Mutational analysis of a nanobody designed against fish interleukin-8

A phenylalanine on a helix of the target, interleukin-8 from a teleost fish, lay within reach of all three binding loops (CDRs) of the starting nanobody. Leucine, isoleucine and several lysines lined the same helix, with a short strand and a glutamine-asparagine pair nearby. All structures were modeled, and every binding outcome was a prediction from those models, not a measurement.

Target sequence: MCLKLESRVIPQNSLRSVEIFPKGSHCKNTEVIAGLVSGEKICLNPQTMWVKKLIRFIEKKEKMIRKA

Starting nanobody: QVQLVETGGGLVQPGGSLKLSCAASGSSISFYNMGWYRQAPGKQRELVATMDVLGGIYSEDSVKGRFTISRDNAKNTVYLQMNSLKPEDTAVYYCNAADFYPIFRDYWGQGTQVTVSS

A model of the two together, with the target as the first chain:
């Protein structure tokens, strides 16, 4: 799915969505797709520290949503 | 799902300081990109400063070095420390909480008036 990865930190005011596609379903590698305020979708590099932190934040939020 | 209440506005002389508070209820501020915006009479609302869920901070050039955003997760409150205030800082200041997962949604407080005048 992802051909190019963005490693730079995305400015938060540009971020409108994040989708995570875990390794092992239809992909060899975890893919993280950010939707920007412009409507553009970009692939984030899951090996960068800021993206790892973003994934952990989303996982934490998913758990809170399910318990609610 | 989150309610925001701004306090701390008031009248202050040029060069003075104020600290605004945005008390949140209904949800933890740690789940939101938090921000301060302002709107002067007859002007469009403009971004002042933000703090994202990862702790990244942004401030507009016009307030950089003078205004500082911070938060206290235990009190579920976001702050804006405003120093070296100028008449052009006069505006209603609004707190914003932006949620980008699972869908984008944001929430606004009612605003607090800041007036910088002799």
């Amino acid at each position: 799915m992802c051909l190019k990865l963005e490693s730079r930190v995305i400015p938060q005011n540009s971020l409108r969505s994040v989708e995570i596609f875990p390794k092992g379903s239809h992909c060899k590698n975890t893919e993280v797709i950010a939707g920007l305020v412009s409507g553009e979708k970009i692939c984030l590099n899951p090996q960068t520290m800021w993206v790892k932190k973003l994934i952990r934040f989303i996982e934490k939020k998913e758990k809170m949503i399910r318990k609610a | 799902q989150v309610q925001l209440v701004e306090t701390g506005g008031g009248l202050v002389q040029p060069g003075g300081s104020l600290k605004l508070s945005c008390a949140a209820s209904g949800s933890s501020i740690s789940f939101y990109n938090m921000g301060w915006y302002r709107q002067a009479p007859g002007k469009q609302r403009e971004l002042v400063a933000t703090m994202d869920v990862l702790g990244g901070i942004y401030s507009e050039d016009s307030v950089k070095g003078r205004f500082t955003i911070s938060r206290d997760n235990a009190k579920n409150t976001v702050y804006l420390q405003m120093n070296s205030l100028k008449p052009e800082d006069t505006a209603v200041y609004y707190c914003n909480a932006a949620d980008f997962y699972p869908i984008f949604r944001d929430y606004w407080g009612q605003g607090t008036q800041v007036t910088v005048s002799s």

Residues were numbered sequentially along each chain, without an antibody numbering scheme. Each candidate was made from, and compared with, the best design up to that point, termed the incumbent.

For F31W, the prediction was that binding went up. In CDR1, Phe31 had rested against the target's helical residues Phe57, Lys60 and Met64. Tryptophan kept these contacts and also reached Lys61, plausibly because its larger ring covered more of the nonpolar lysine stems. This candidate became the incumbent.

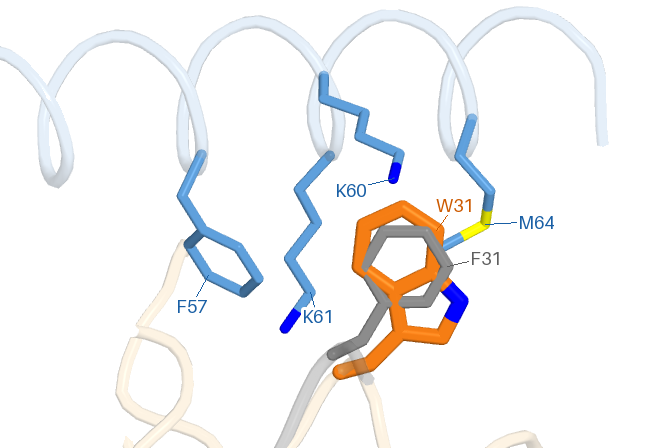
F31W beside target Phe57, Lys60, Lys61 and Met64, with the old side chain gray, the new one orange and target residues blue. Throughout, dashed lines are the polar contacts of just the one model drawn; a bond that most other predictions lack is treated as absent in the text.

Relative to the incumbent, D99G was predicted to bind far worse. Asp99 in CDR3 had formed a salt bridge with target Lys61, and the glycine variant could not be placed reliably. Glycine removes the charge and loosens the backbone, and either effect could have contributed. Asp99 was retained.

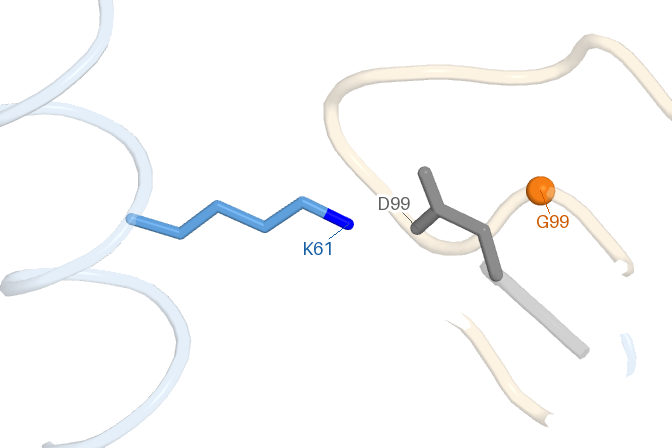
D99G and target Lys61.

Predicted affinity for Y101K+F104E was severely compromised. In CDR3, Tyr101 had contacted target Ile58 and hydrogen-bonded to Glu62 and, through its backbone, to Lys61, while Phe104 had lain against target Arg16. The new charges might have complemented Glu62 and Arg16, but no dependable complex emerged. Both rings were lost together, so neither mutation could be singled out, and both were dropped.

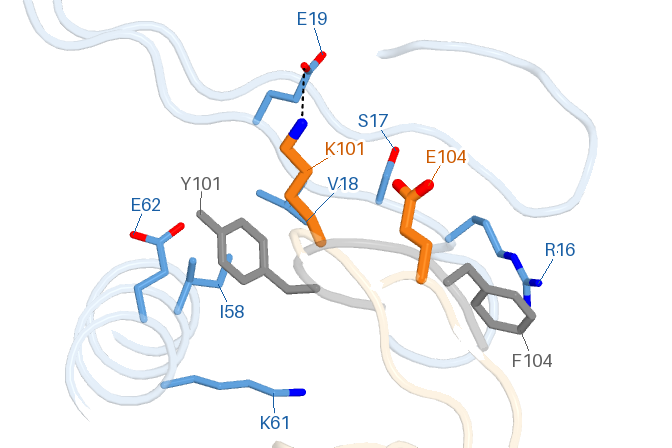
Y101K+F104E near target Arg16, Ile58, Lys61 and Glu62.

When Y101E was introduced alone, the modeled complex was much weaker, and its geometry was uncertain. Glutamate lacks the ring that had covered target Ile58 and could have been repelled by Glu62. Position 101 thus appeared sensitive even with Phe104 intact, and the incumbent stood.

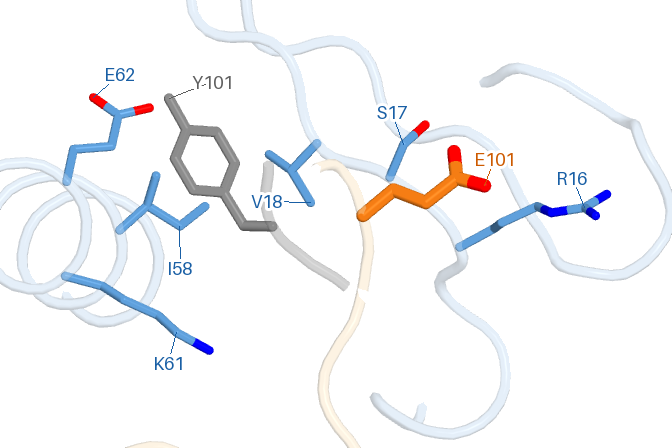
Y101E near target Ile58, Lys61 and Glu62.

The V53F+D99Q+F104A variant was expected to bind far more weakly than the incumbent. In CDR2, Phe53 extended valine's contact with target Phe57 to Gln12 and Leu54, but the binder's own Leu54 lost touch with target Leu54. Gln99 only grazed Lys61, without a salt bridge, while Ala104 still met Arg16. The missing charge pair was a plausible cause, though not an isolated one. The candidate was discarded.

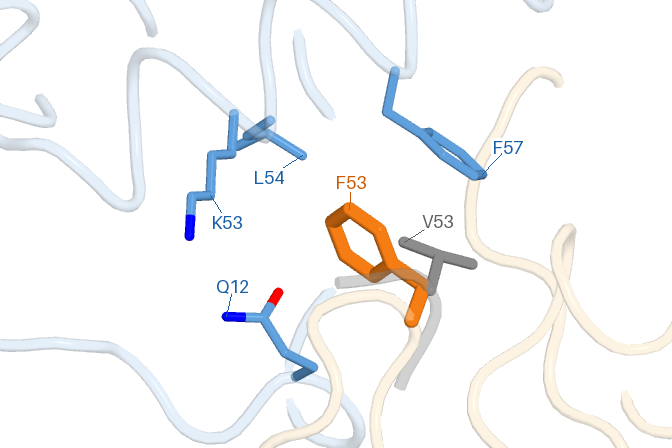
V53F among target Gln12, Lys53, Leu54 and Phe57.

F104Y made no appreciable difference to predicted binding. Tyrosine lay against Arg16 on the target's strand just as phenylalanine had, and its hydroxyl found no evident partner. Either ring apparently served, and Phe104 stayed.

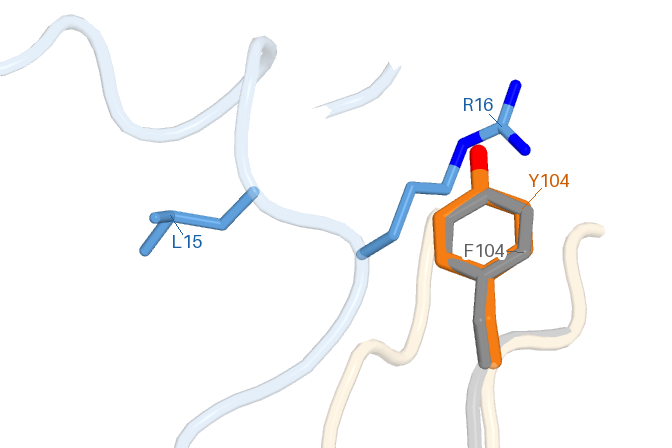
F104Y beside target Leu15 and Arg16.

The computed call for D52T was a rise in binding. Asp52 in CDR2 had simply touched target Gln12, whereas threonine hydrogen-bonded to it and also reached Asn13. Binder Leu54 gained contact with Gln12, and binder Tyr58 bonded to that residue's backbone as binder Asn33 ceased to. A better fit to this polar patch likely explained the gain, and Thr52 was carried forward.

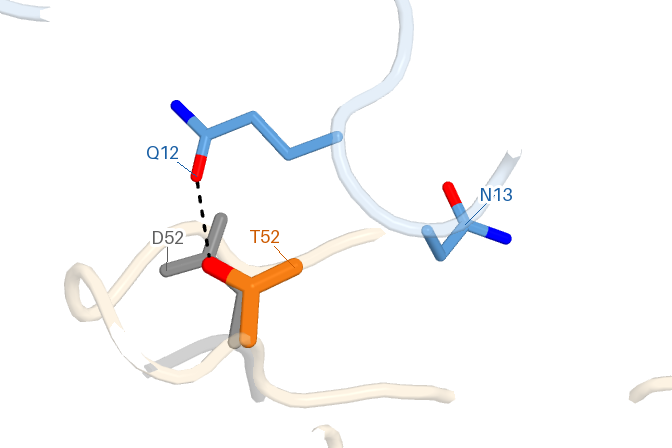
D52T beside target Gln12 and Asn13.

Relative to this new incumbent, F104Y was expected to bind about the same. The ring again rested on target Arg16, and although binder Phe100 lost contact with target Leu15, no net cost was evident. The mutation was not adopted.

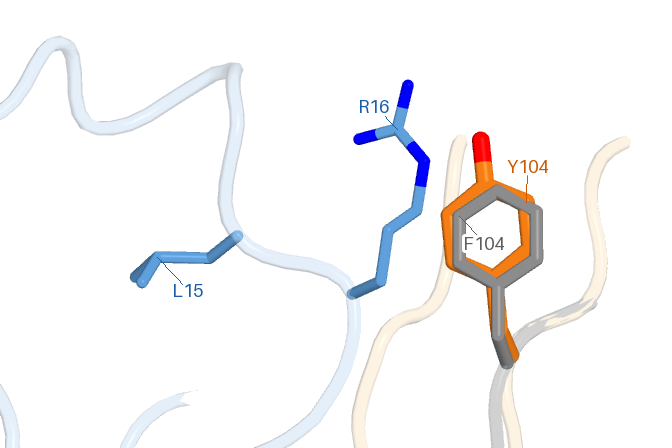
F104Y with target Leu15 and Arg16.

The affinity predicted for Y101N was greatly reduced. Asparagine can form hydrogen bonds, but it is short and offers little surface to target Ile58, and the variant had no trustworthy binding geometry. Because a neutral replacement fared as poorly as glutamate, loss of the tyrosine explained the results better than charge alone. Tyr101 was kept.

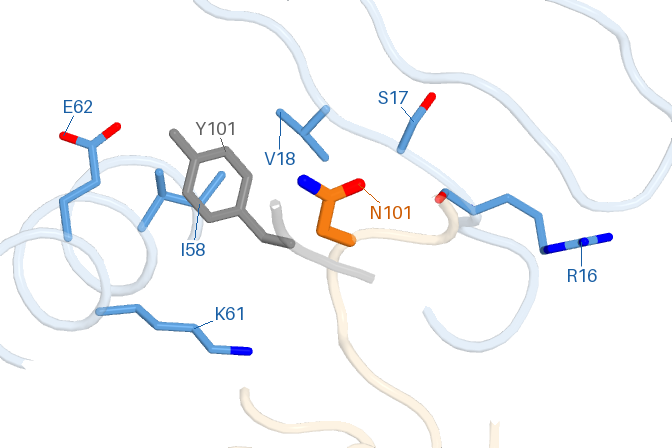
Y101N, overlaid on the earlier design's pose, near target Ile58, Lys61 and Glu62.

With W31F+T52D+L54E introduced, the predicted complex was far weaker. The first two mutations restored the starting residues, and the third put a charge where binder Leu54, in CDR2, had met target Gln12, Lys53 and Leu54. The model did not settle on an interface, leaving the contributions unresolved, and the incumbent was unchanged.

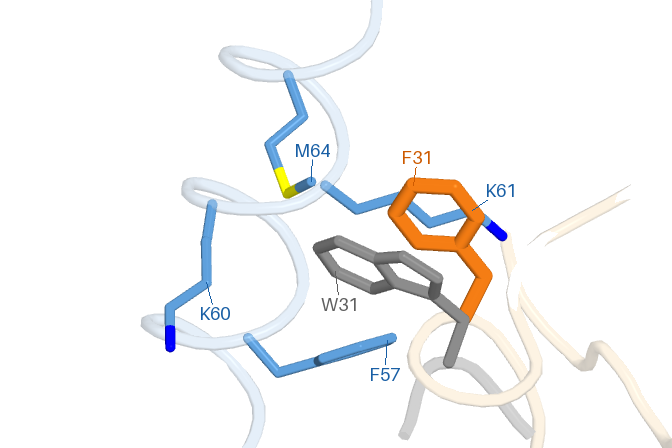
W31F beside target Phe57, Lys60, Lys61 and Met64.

The T52E+D99E variant was expected to bind more strongly than the incumbent. Glu52 traded threonine's hydrogen bond to target Gln12 for bonds to the backbone of Gln12 and Asn13, and touched Pro11. Glu99 preserved the salt bridge to Lys61. Binder Asn33 regained its bond to the Gln12 backbone and binder Thr50 bonded to Asn13, while binder Tyr58 let go of Pro11 and Gln12. Glutamate's reach may have suited these backbone amides, but the two mutations were not separated. Both were carried forward.

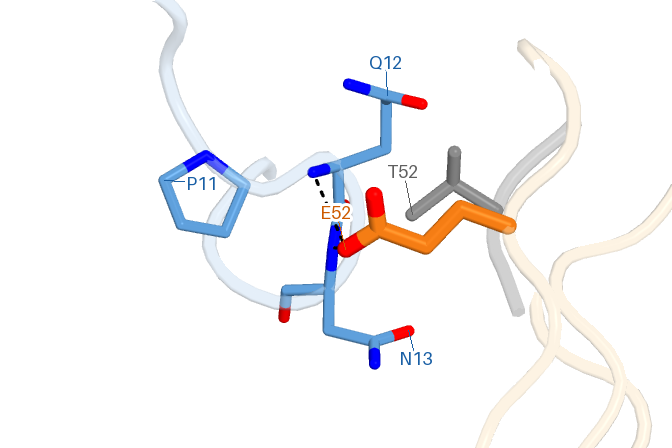
T52E beside target Pro11, Gln12 and Asn13.

I29V+T50S+F104Y was predicted to improve binding. Position 29 in CDR1 made no lasting target contact before or after, and position 104 remained against Arg16. Ser50 in CDR2 kept threonine's hydrogen bond to target Asn13 with less bulk, and binder Glu52 gained a further bond to Asn13. Serine may have made room for the glutamate, although no candidate isolated that effect. The triple mutant became the incumbent.

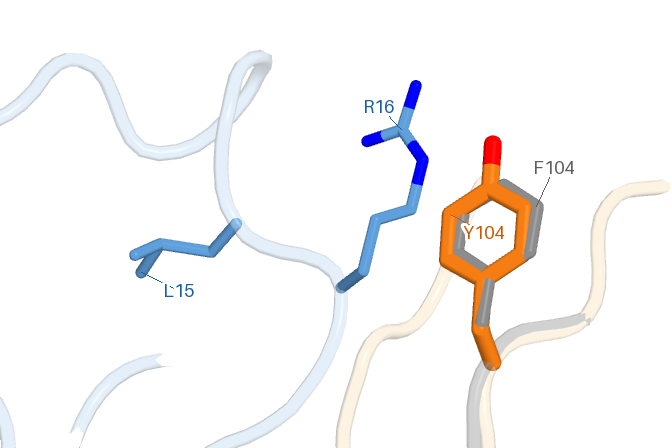
F104Y next to target Leu15 and Arg16.

For E52T+P102L+Y104N, the prediction was a steep fall in binding. The mutations removed the glutamate bonded to target Gln12 and Asn13, a CDR3 proline that had touched target Ile65, and the ring on Arg16. No credible pose was obtained. Threonine had been accommodated at position 52 earlier, so the CDR3 changes may have mattered, but this remained untested. None was kept.

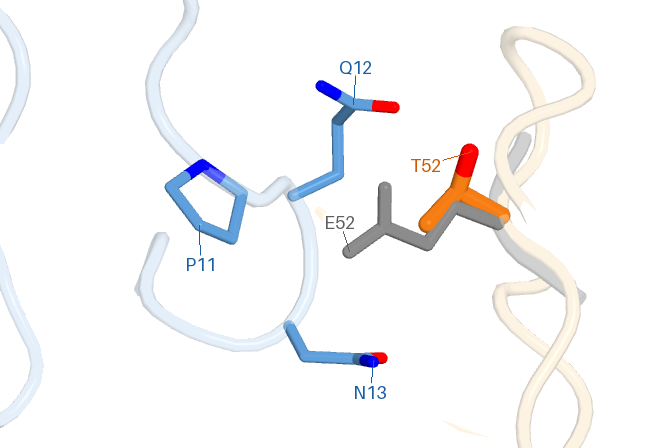
E52T, overlaid on the earlier design's pose, near target Pro11, Gln12 and Asn13.

Compared with the incumbent, W31F was computed to bind about equally well. Phenylalanine lost tryptophan's contact with target Phe57 but kept Lys60, Lys61 and Met64. The earlier advantage of tryptophan therefore seemed to depend on the rest of the interface. Trp31 remained in place.

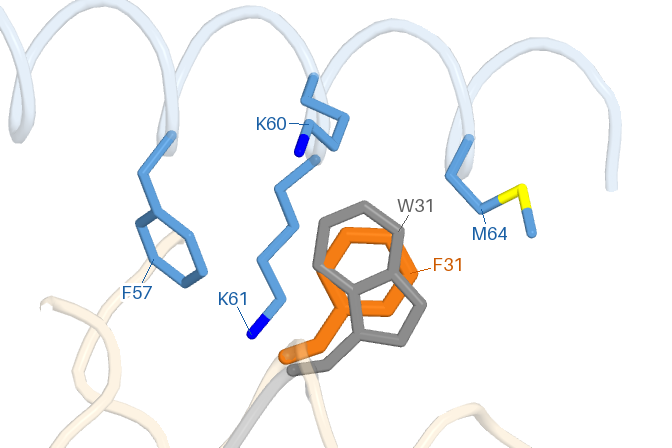
W31F against target Phe57, Lys60, Lys61 and Met64.

Modeled affinity for L54Y was strongly compromised. Binder Leu54 had nestled among target Gln12, Lys53 and Leu54, with a backbone hydrogen bond to Gln12. Tyrosine kept the Leu54 contact but otherwise shifted to target Trp50 and the backbone of Ile10. Binder Asn33, Ser50 and Glu52 each lost a hydrogen bond to Gln12 or Asn13, despite added contacts elsewhere. The bulky ring presumably displaced CDR2, and it was rejected.

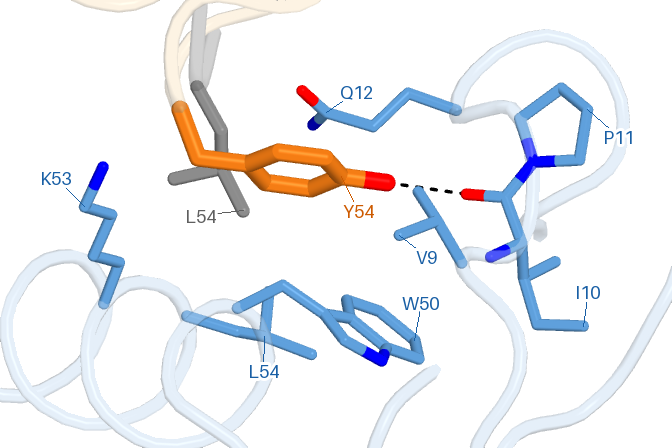
L54Y among target Ile10, Gln12, Trp50, Lys53 and Leu54.

When L54E was introduced alone, the predicted complex was weaker. Glutamate left target Gln12 and Leu54, lay along Lys53 and Phe57, and formed a salt bridge with Lys60. Binder Asn33 and Glu52 lost bonds to the backbone of Gln12 and Asn13, respectively, though other contacts formed there. The new charge pair apparently did not compensate for leucine's nonpolar fit, and leucine was retained.

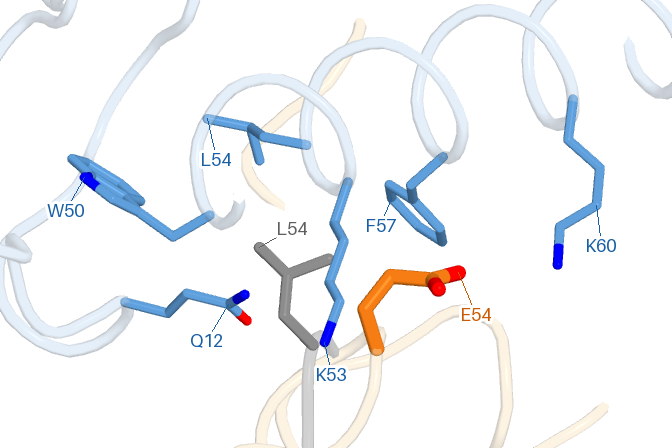
L54E near target Lys53, Leu54, Phe57 and Lys60.

The S30L+L54P+E99Y variant was expected to bind much more weakly than the incumbent. Position 30 in CDR1 only brushed target Phe57 with either side chain. Pro54 kept the backbone bond to Gln12 and met target Lys53, Leu54 and Phe57, while Tyr99 lay against Phe57 and Lys61 without a salt bridge. CDR3 gained backbone bonds to target Arg16 and Val18, but binder Asn33, Ser50 and Glu52 lost bonds to Gln12 or Asn13. These polar losses may have outweighed the gains, and the candidate was set aside.

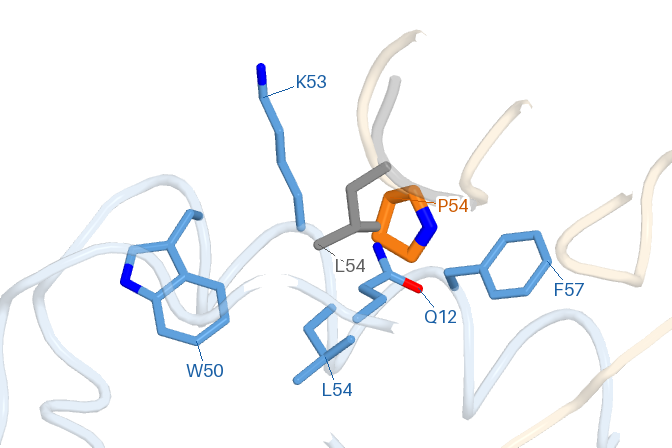
L54P among target Gln12, Lys53, Leu54 and Phe57.

S30A+W31F+L54H was predicted to impair binding severely, and the complex could not be modeled with confidence. Ser30 had made only marginal contact with target Phe57, and W31F alone had been neutral on this background. Suspicion therefore fell on the polar histidine ring replacing binder Leu54, although it was not tested separately. The incumbent was retained.

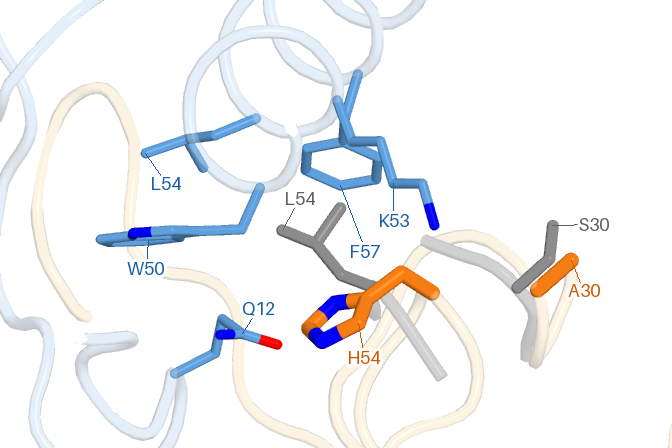
L54H and S30A, overlaid on the earlier design's pose, near target Gln12, Lys53, Leu54 and Phe57.

The best design overall carried I29V+F31W+T50S+D52E+D99E+F104Y. It had a confidently modeled interface and was predicted to bind far better than the starting nanobody.

Final nanobody: QVQLVETGGGLVQPGGSLKLSCAASGSSVSWYNMGWYRQAPGKQRELVASMEVLGGIYSEDSVKGRFTISRDNAKNTVYLQMNSLKPEDTAVYYCNAAEFYPIYRDYWGQGTQVTVSS

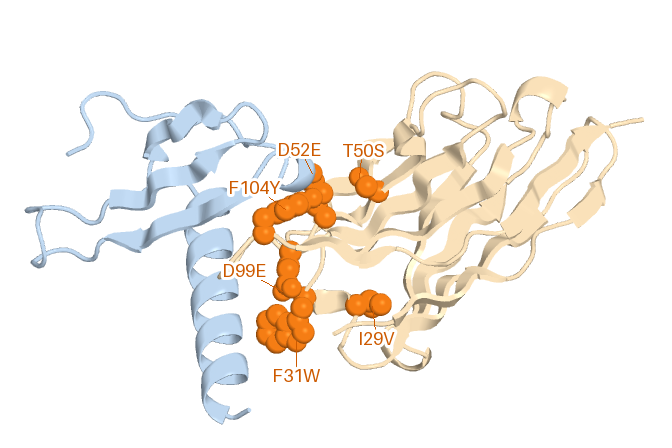
The final complex, with the target pale blue, the binder pale orange and side chains that differ from the start shown as orange spheres.

The predictions favored a binder that covered the target's helix with nonpolar side chains while satisfying the polar groups beside it. In CDR3, they favored tyrosine at position 101 against target Ile58 and Glu62, and aspartate or glutamate at 99 opposite Lys61. Binder Phe100, never varied, spanned target Leu15, Arg16, Val18, Leu54 and Phe57. Either tryptophan or phenylalanine served at binder position 31 in the refined interface, as did phenylalanine or tyrosine at 104. In CDR2, the best models placed leucine at 54 against target Leu54, with Glu52 and a small Ser50 joining Asn33 of CDR1 to hydrogen-bond with target Gln12 and Asn13. The predictions disfavored replacing the binder's Tyr101, removing its acid at 99, or putting a bulky ring or a charge at 54, even where the replacement made new contacts.